# Reshaping a nanobody interface against a helix-turn-helix protein

The target was an HTH cro/C1-type domain-containing protein: MPVLKTRIHELRKERKMQQSALAELVGVRRETIGNLENGKYNPSLKLAMDIAKVFGKPVEYIFQFEEEEK

The starting binder was a nanobody: EVQLLESGGGEVQPGGSLRLSCAASGFTFSDSFMSWYRQAPGKQREWVSVINDKGVAAYAESVKGRFTISRDNAKNTLYLQMSSLRAEDTAVYYCAKGAVSYFSLSFDSFYYWGQGTLVTVKP

Here is the predicted structure of the unmutated complex.
């Protein structure tokens, strides 16, 4: 299964934004943001688009899938 | 066509207050996430605040507790109430709309920007 890579941590740190603040802006639990940053789950389309709206960056700039090497 | 027009900038003394406005047209304002950015001369544009479509807001640490973002969806207007202003708050302030489209060939997800309004905090 492809591994999700994100720039959420980088973009959030540039703004000094806490995970909980981003979670509230996009309507999820803070834990969900943490899991996204660690590549542990794939966001819904709606969630990905809302995160992109927060940061003003293309969805594909923020989220990329890479094949897991085995 | 998305249009954003900022107003309300001016000169103030340290510790003073200003309220910036951004008149918006050309899109469904109530569904949008709206942001304020600022740019001091010779510096990169920096994020100040964002407000989502439900009124939930976040702030850059440097302005937290001093600035309040708000929106009036009936007037298609975004606001930034600035208080306890400091010299480092001197900048051109820009209203911004983030847009993202999976279907855009150009991937034009970038903020639509106004022309800016200058805020000067005198030393």
């Amino acid at each position: 299964m492809p591994v999700l890579k994100t720039r959420i941590h980088e973009l959030r740190k540039e703004r000094k934004m806490q995970q909980s603040a981003l979670a509230e802006l996009v309507g999820v639990r803070r834990e969900t943001i943490g899991n996204l940053e660690n590549g542990k789950y794939n966001p819904s389309l709606k969630l990905a688009m809302d995160i992109a709206k927060v940061f003003g960056k293309p969805v594909e700039y923020i989220f990329q899938f890479e094949e897991e090497e085995k | 066509e998305v249009q954003l027009l900022e107003s309300g900038g001016g000169e103030v003394q340290p510790g003073g207050s200003l309220r910036l406005s951004c008149a918006a047209s050309g899109f469904t304002f109530s569904d949008s996430f709206m942001s304020w950015y600022r740019q001091a001369p010779g510096k990169q544009r920096e994020w100040v605040s964002v407000i989502n479509d439900k009124g939930v807001a976040a702030y850059a640490e440097s302005v937290k507790g001093r600035f309040t973002i708000s929106r009036d969806n009936a007037k298609n207007t975004l606001y930034l109430q600035m208080s306890s202003l400091r010299a480092e708050d001197t900048a051109v302030y820009y209203c911004a709309k983030g847009a993202v489209s999976y279907f855009s060939l150009s991937f034009d997800s970038f903020y639509y920007w106004g022309q800016g309004t200058l805020v000067t905090v005198k030393p």

The site comprised helical target residues, including R15, L25 and M49, and a loop from G56 to P58 leading into V59, E60 and Y61. The nanobody's framework residues Y37 and W47 met target R15, its CDR2 covered target L25, and its CDR1 lay against target D50, K53 and V54. CDR3 reached the loop and a hydrophobic patch formed by target L45, M49 and V59.

All structures and binding effects here were computed, and none of the binders was made or assayed. Numbering is sequential along each chain, not by an antibody scheme, and residues belong to the binder unless marked as the target's. Each variant was built on and compared with the baseline, the best design up to that point.

## 1. F33Y+S109G

F33Y+S109G was predicted to be neutral, and the baseline stayed unchanged. In CDR1, F33 had rested against target D50, K53 and V54; tyrosine kept the K53 and V54 contacts. In CDR3, S109 had no consistent partner, and glycine only grazed target P58. The site appeared to tolerate a hydroxyl on the ring at 33.

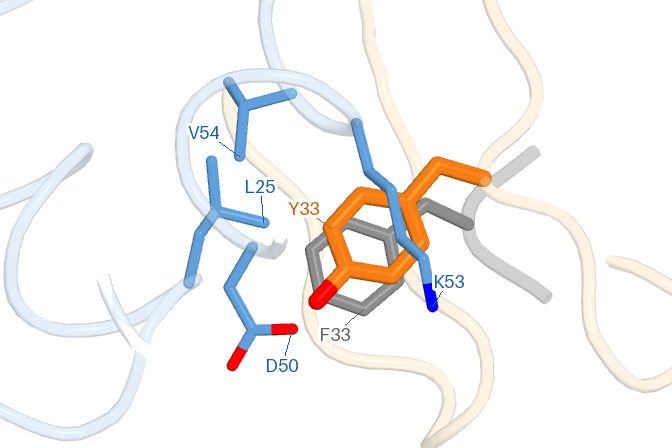
F33Y beside target D50, K53 and V54, with the old side chain in gray, the new one in orange and target residues in blue. Dashes in these pictures mark polar contacts in a single prediction; the text counts only contacts that most of the models share.

## 2. F33D+Y111V

Computed binding went down sharply with F33D+Y111V, and the pair was dropped. No reliable pose emerged. Aspartate would replace a ring with a negative charge near target D50, while valine would shorten the CDR3 side chain lying against target G56. Either could have been responsible.

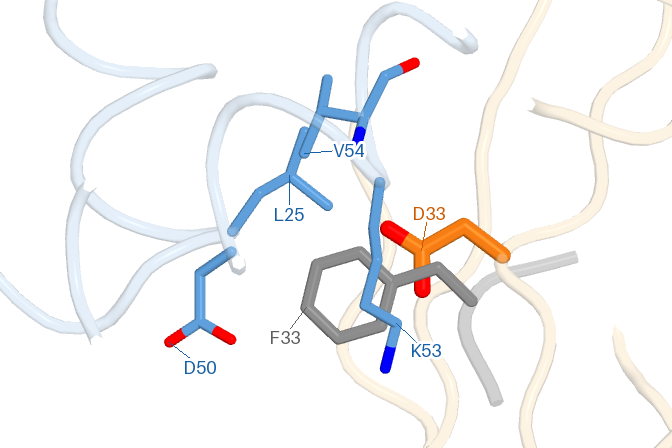
F33D with target L25, D50, K53 and V54.

## 3. Y102F

The single CDR3 swap Y102F was predicted to improve binding and entered the baseline. Tyrosine had contacted target L45, M49 and V59. Phenylalanine retained the L45 and V59 contacts, and neighboring F103 settled against target E60. Removing the hydroxyl probably suited this nonpolar patch, since burying a polar group without a partner is costly.

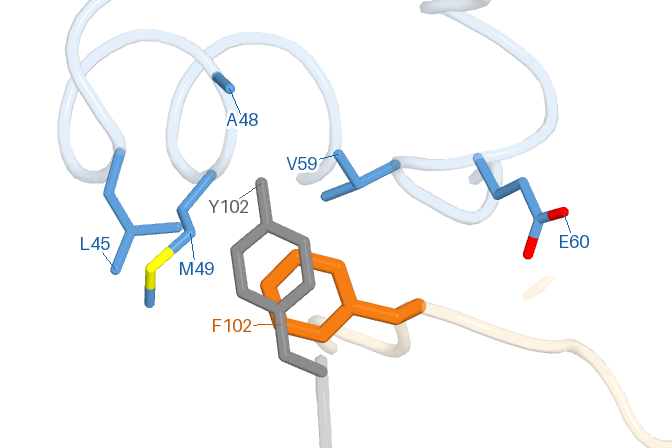
Y102F among target L45, M49, V59 and E60.

## 4. A58K+F102E

A58K+F102E was computed to be strongly unfavorable and was discarded. The complex could not be modelled with confidence. Glutamate at 102 would bring a charge to target L45 and V59, a plausible penalty. However, lysine also added bulk and charge in CDR2, where A58 had just reached target A21 and L25.

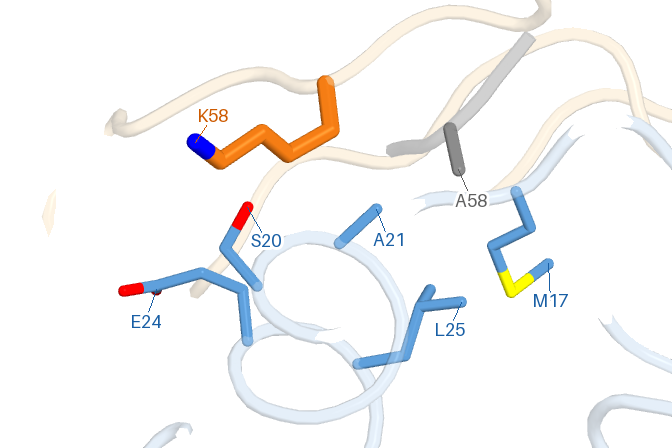
A58K near target M17, A21, E24 and L25.

## 5. N52W+V56M

Together, the CDR2 swaps N52W+V56M were predicted to diminish binding greatly, so neither was kept. N52 had hydrogen-bonded to the backbone of target L25, and V56 had leaned on target E24 and L25. The larger replacements may have crowded this surface, though there was no dependable pose to confirm it.

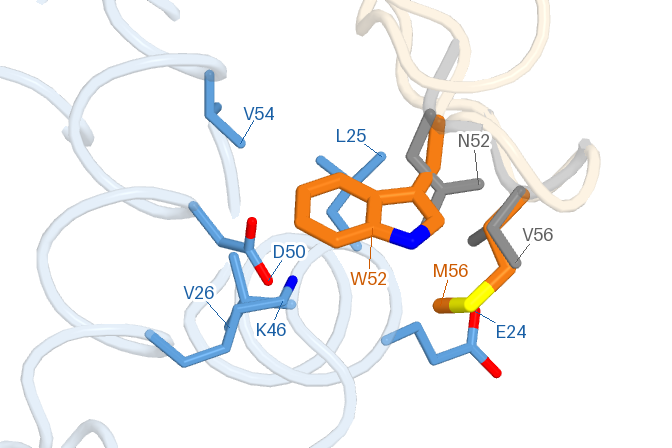
N52W+V56M laid onto the earlier design's pose, near target E24, L25 and V26.

## 6. N52T+Y111R

The variant N52T+Y111R was predicted to be highly deleterious and was set aside. Threonine still touched target L25 but lacked the hydrogen bond. In the baseline, Y111 bonded to the backbone of target V54 and covered target F55 and G56, whereas arginine found no lasting partner. V100 also parted from target M49, and F103 from target E60. Both swaps removed contacts, so neither could be blamed alone.

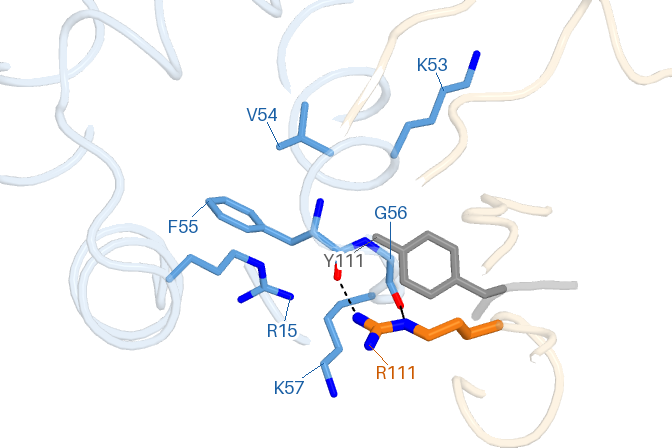
Y111R with target V54, F55 and G56.

## 7. N52M+S104V

With N52M+S104V, computed binding went far down, and the baseline stood. The binder's placement became uncertain. Methionine lacks the amide that had linked N52 to target L25, which suggests one cause. S104 in CDR3 had only brushed target P58, and the effect of valine there was unresolved.

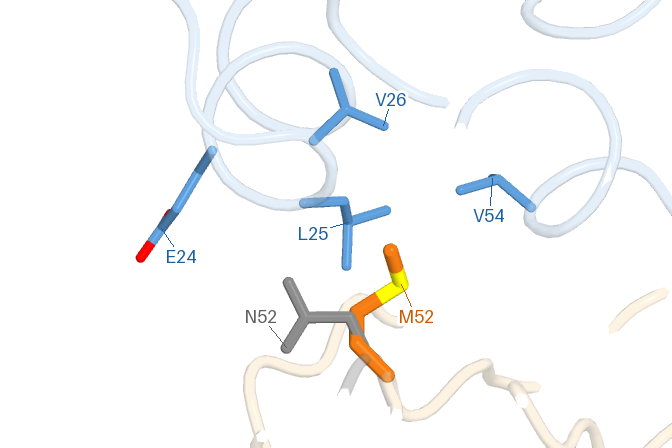
N52M beside target E24, L25 and V26.

## 8. F103Y+F110T

In CDR3, F103Y+F110T was predicted to boost binding greatly, and this variant became the baseline. T110 preserved the main-chain hydrogen bond that F110 had made with target G56. It added hydrogen bonds to the backbone of target G56 and K57 and fitted against target K57 and P58. Nearby, F107 gained a backbone hydrogen bond to target K57 and contact with target Y61.

Y103, by contrast, touched target E60 more lightly than F103 had. The contacts therefore pointed toward threonine, whose small hydroxyl-bearing side chain suits an exposed loop backbone, but the swaps were not examined separately.

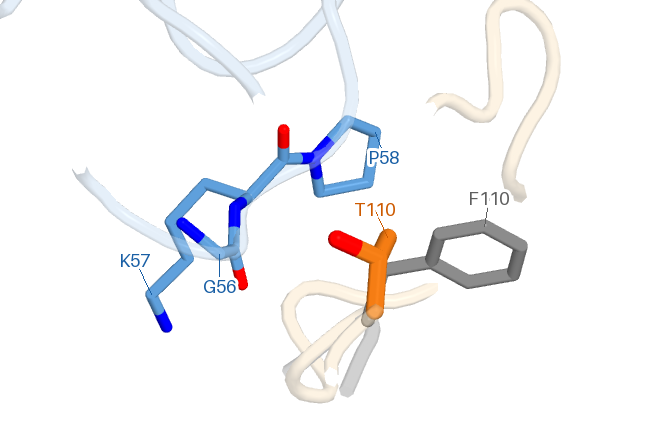
F110T against target G56, K57 and P58.

## 9. N52I+S104N

N52I+S104N was predicted to impair binding severely and was not retained. No trustworthy pose was found. Isoleucine could not reproduce the N52 side-chain bond to target L25, and asparagine may have fitted poorly where S104 now rested on target P58.

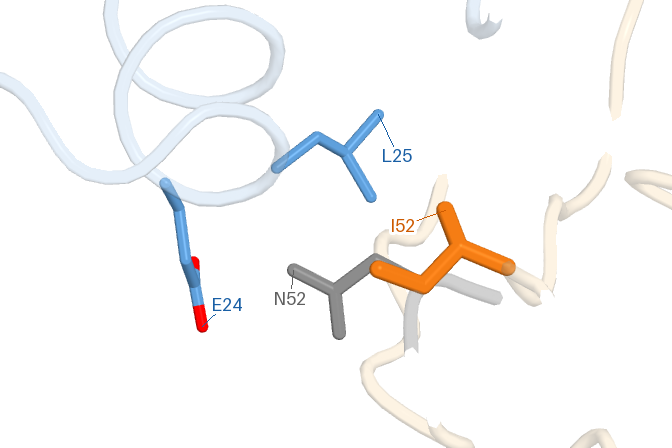
N52I next to target E24 and L25.

## 10. S104K+F107V

Computed binding was essentially unchanged by S104K+F107V, which left the baseline in place. K104 exchanged serine's contact with target P58 for contacts with target E60 and Y61, including a backbone hydrogen bond to the glutamate. However, it approached the like charge of target R7, and V107 lost the links to target K57 and Y61. Gains and losses may have cancelled.

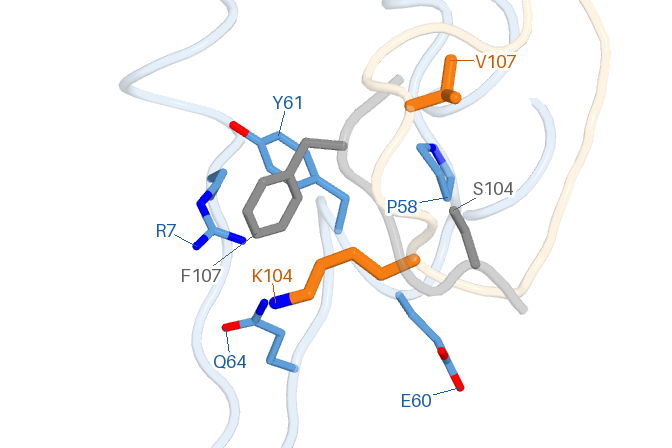
S104K+F107V with target R7, P58, E60 and Y61.

## 11. N52D

On its own, N52D was computed to be very unfavorable and was rejected. The model gave no convincing pose. Aspartate is nearly the same shape as asparagine, but its charged side chain cannot donate a hydrogen bond. Loss of the bond to target L25, perhaps with repulsion from target E24, was a likely explanation. That missing bond could also account for the earlier results involving position 52.

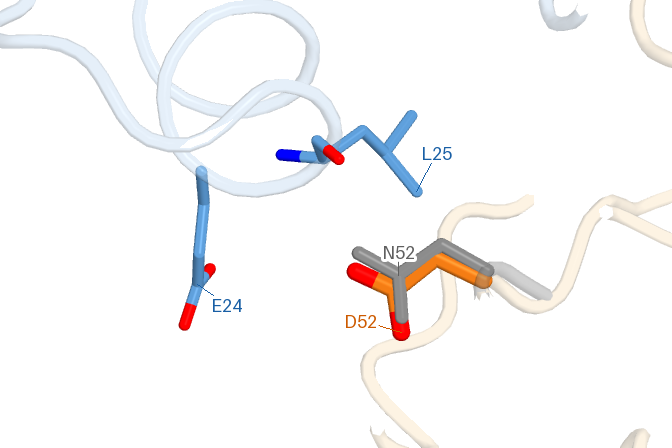
N52D laid onto the earlier design's pose, beside target E24 and L25.

## 12. G98E+D108I

The CDR3 pair G98E+D108I was predicted to diminish binding and was left behind. Glutamate made fuller contact with target K53 than glycine had, while isoleucine gave up the faint touch of D108 on target P58. Elsewhere, S101 lost its main-chain hydrogen bond with target V59, F102 left that same residue, and S104 left target P58. A local gain seemed to come at the expense of the wider CDR3 fit.

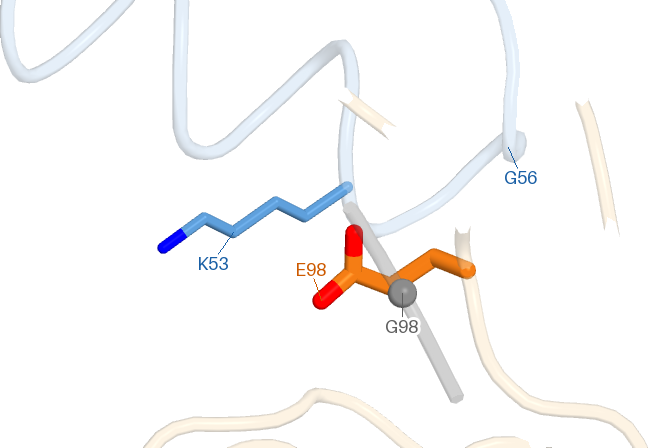
G98E near target K53 and G56.

## 13. Y103R

Y103R was predicted to be neutral, so tyrosine stayed. Arginine lay against target E60 and formed a salt bridge where tyrosine had made only glancing contact, but F107 lost its backbone bond to target K57. That loss may have offset the gain, or the charge pair may have contributed little, as is common on wet surfaces.

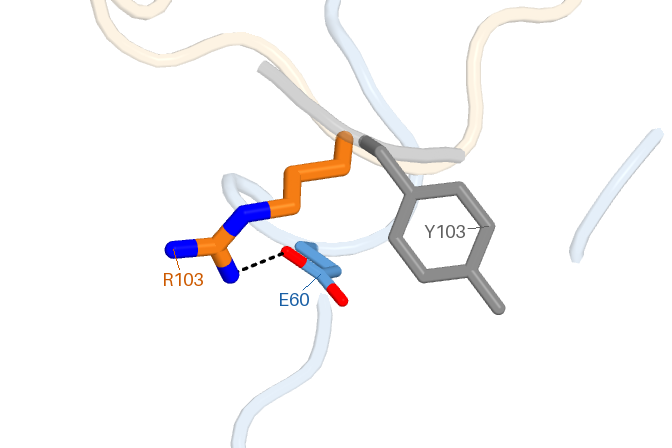
Y103R with target E60.

## 14. G98T+S104P

G98T+S104P sent computed binding steeply down and was not adopted. T98 hydrogen-bonded to the backbone of target K53, and framework E61 gained contact with target K16, but P104 no longer met target P58. F107 lost its hold on target K57 and Y61, and T110 its main-chain bond with target G56. Removing glycine and introducing proline both restrict a backbone, so either may have distorted CDR3.

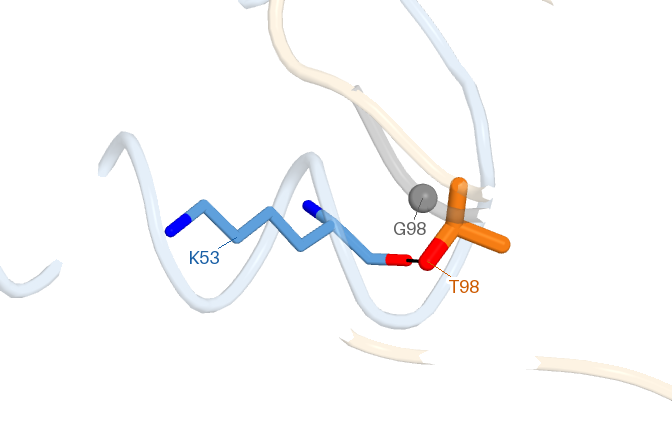
G98T beside target K53.

## 15. F107W

The swap F107W left computed binding about level and was not carried forward. Like phenylalanine, tryptophan contacted target Y61 and bonded through its backbone to target K57. The larger ring apparently had room but nothing further to engage.

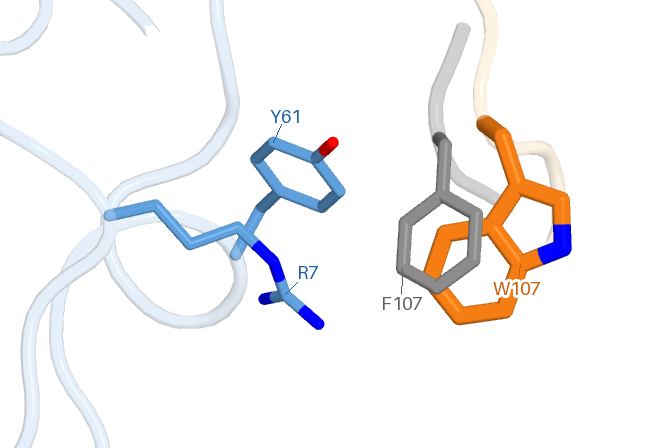
F107W near target R7 and Y61.

## 16. S101K+Y111F

S101K+Y111F was predicted to be beneficial, and both swaps joined the baseline. K101 kept the main-chain hydrogen bond with target V59. F111 remained against target F55 and G56 while giving up tyrosine's bond to target V54, which suggested that the hydroxyl was dispensable. These contacts did not explain the gain or show which swap produced it.

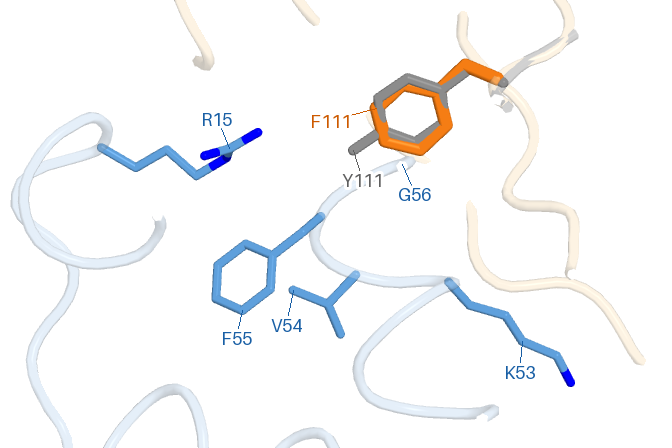
Y111F against target V54, F55 and G56.

## 17. S109L+F111L

Introducing S109L+F111L was computed to be strongly unfavorable, and the baseline was retained. L109 touched target K57 but lost serine's hydrogen bond to the backbone of target G56. L111 still met target G56 but no longer reached target F55. The main-chain bonds from K101 to target V59 and from F102 to target E60 also disappeared, as did the Y103 contact with target E60, suggesting that CDR3 had shifted.

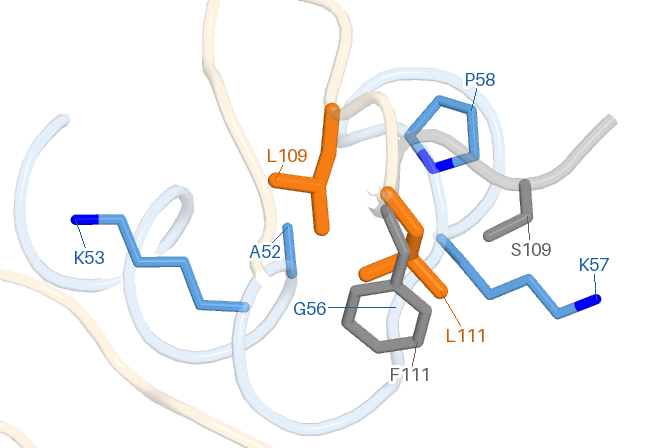
S109L+F111L with the old binder laid onto the new pose, near target G56, K57 and P58.

## 18. N52D+S104Y

N52D+S104Y was predicted to impair binding greatly and was discarded. No pose could be assigned with confidence. The baseline had linked N52 to target L25 and S104 to target P58. Because N52D alone had caused a large predicted loss, this variant said little about tyrosine at 104.

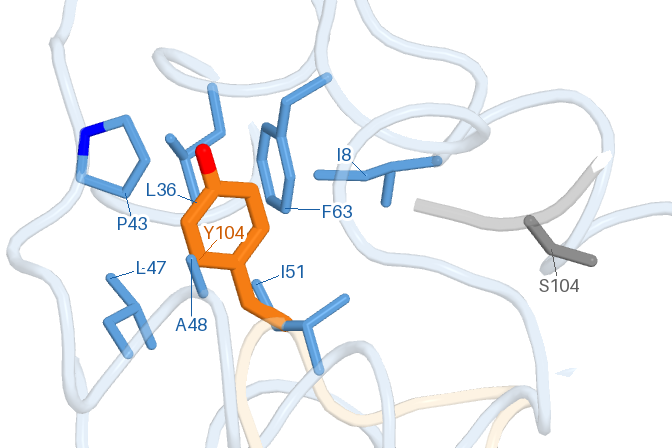
S104Y laid onto the earlier design's pose, with target I8, L36, L47, I51 and F63.

## The resulting design

The best design carried S101K+Y102F+F103Y+F110T+Y111F: EVQLLESGGGEVQPGGSLRLSCAASGFTFSDSFMSWYRQAPGKQREWVSVINDKGVAAYAESVKGRFTISRDNAKNTLYLQMSSLRAEDTAVYYCAKGAVKFYSLSFDSTFYWGQGTLVTVKP

All of its swaps lay in CDR3. It was predicted to bind far better than the starting nanobody, and its interface was modelled with confidence.

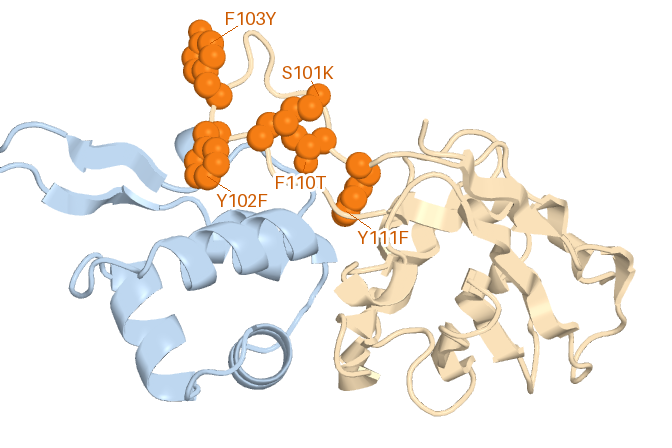
The final complex, with the target in pale blue, the binder in pale orange and side chains that differ from the start as orange spheres.

## What this target wants from a binder

Outside CDR3, the predictions favored asparagine at 52, bonded to the backbone of target L25 amid the small nonpolar residues V50, V56 and A58. An aromatic ring at 33 covered target K53 and V54. Y37 and W47 held target R15, although they were never varied.

Within CDR3, the predictions favored phenylalanine at 102 for the hydrophobic patch and a ring at 111 for target F55 and G56. Small hydroxyl-bearing residues at 109 and 110 matched the target's loop backbone, while the main chain at 101 and 102 paired with target V59 and E60. Positions 103 and 107 were more permissive.

The models argued against replacing N52 and, on the weaker evidence of paired swaps, against acidic residues at 33 or 102, nonaromatic residues at 111, larger residues at 98 and proline at 104. An added contact brought no predicted benefit when CDR3 lost its existing backbone hydrogen bonds in exchange.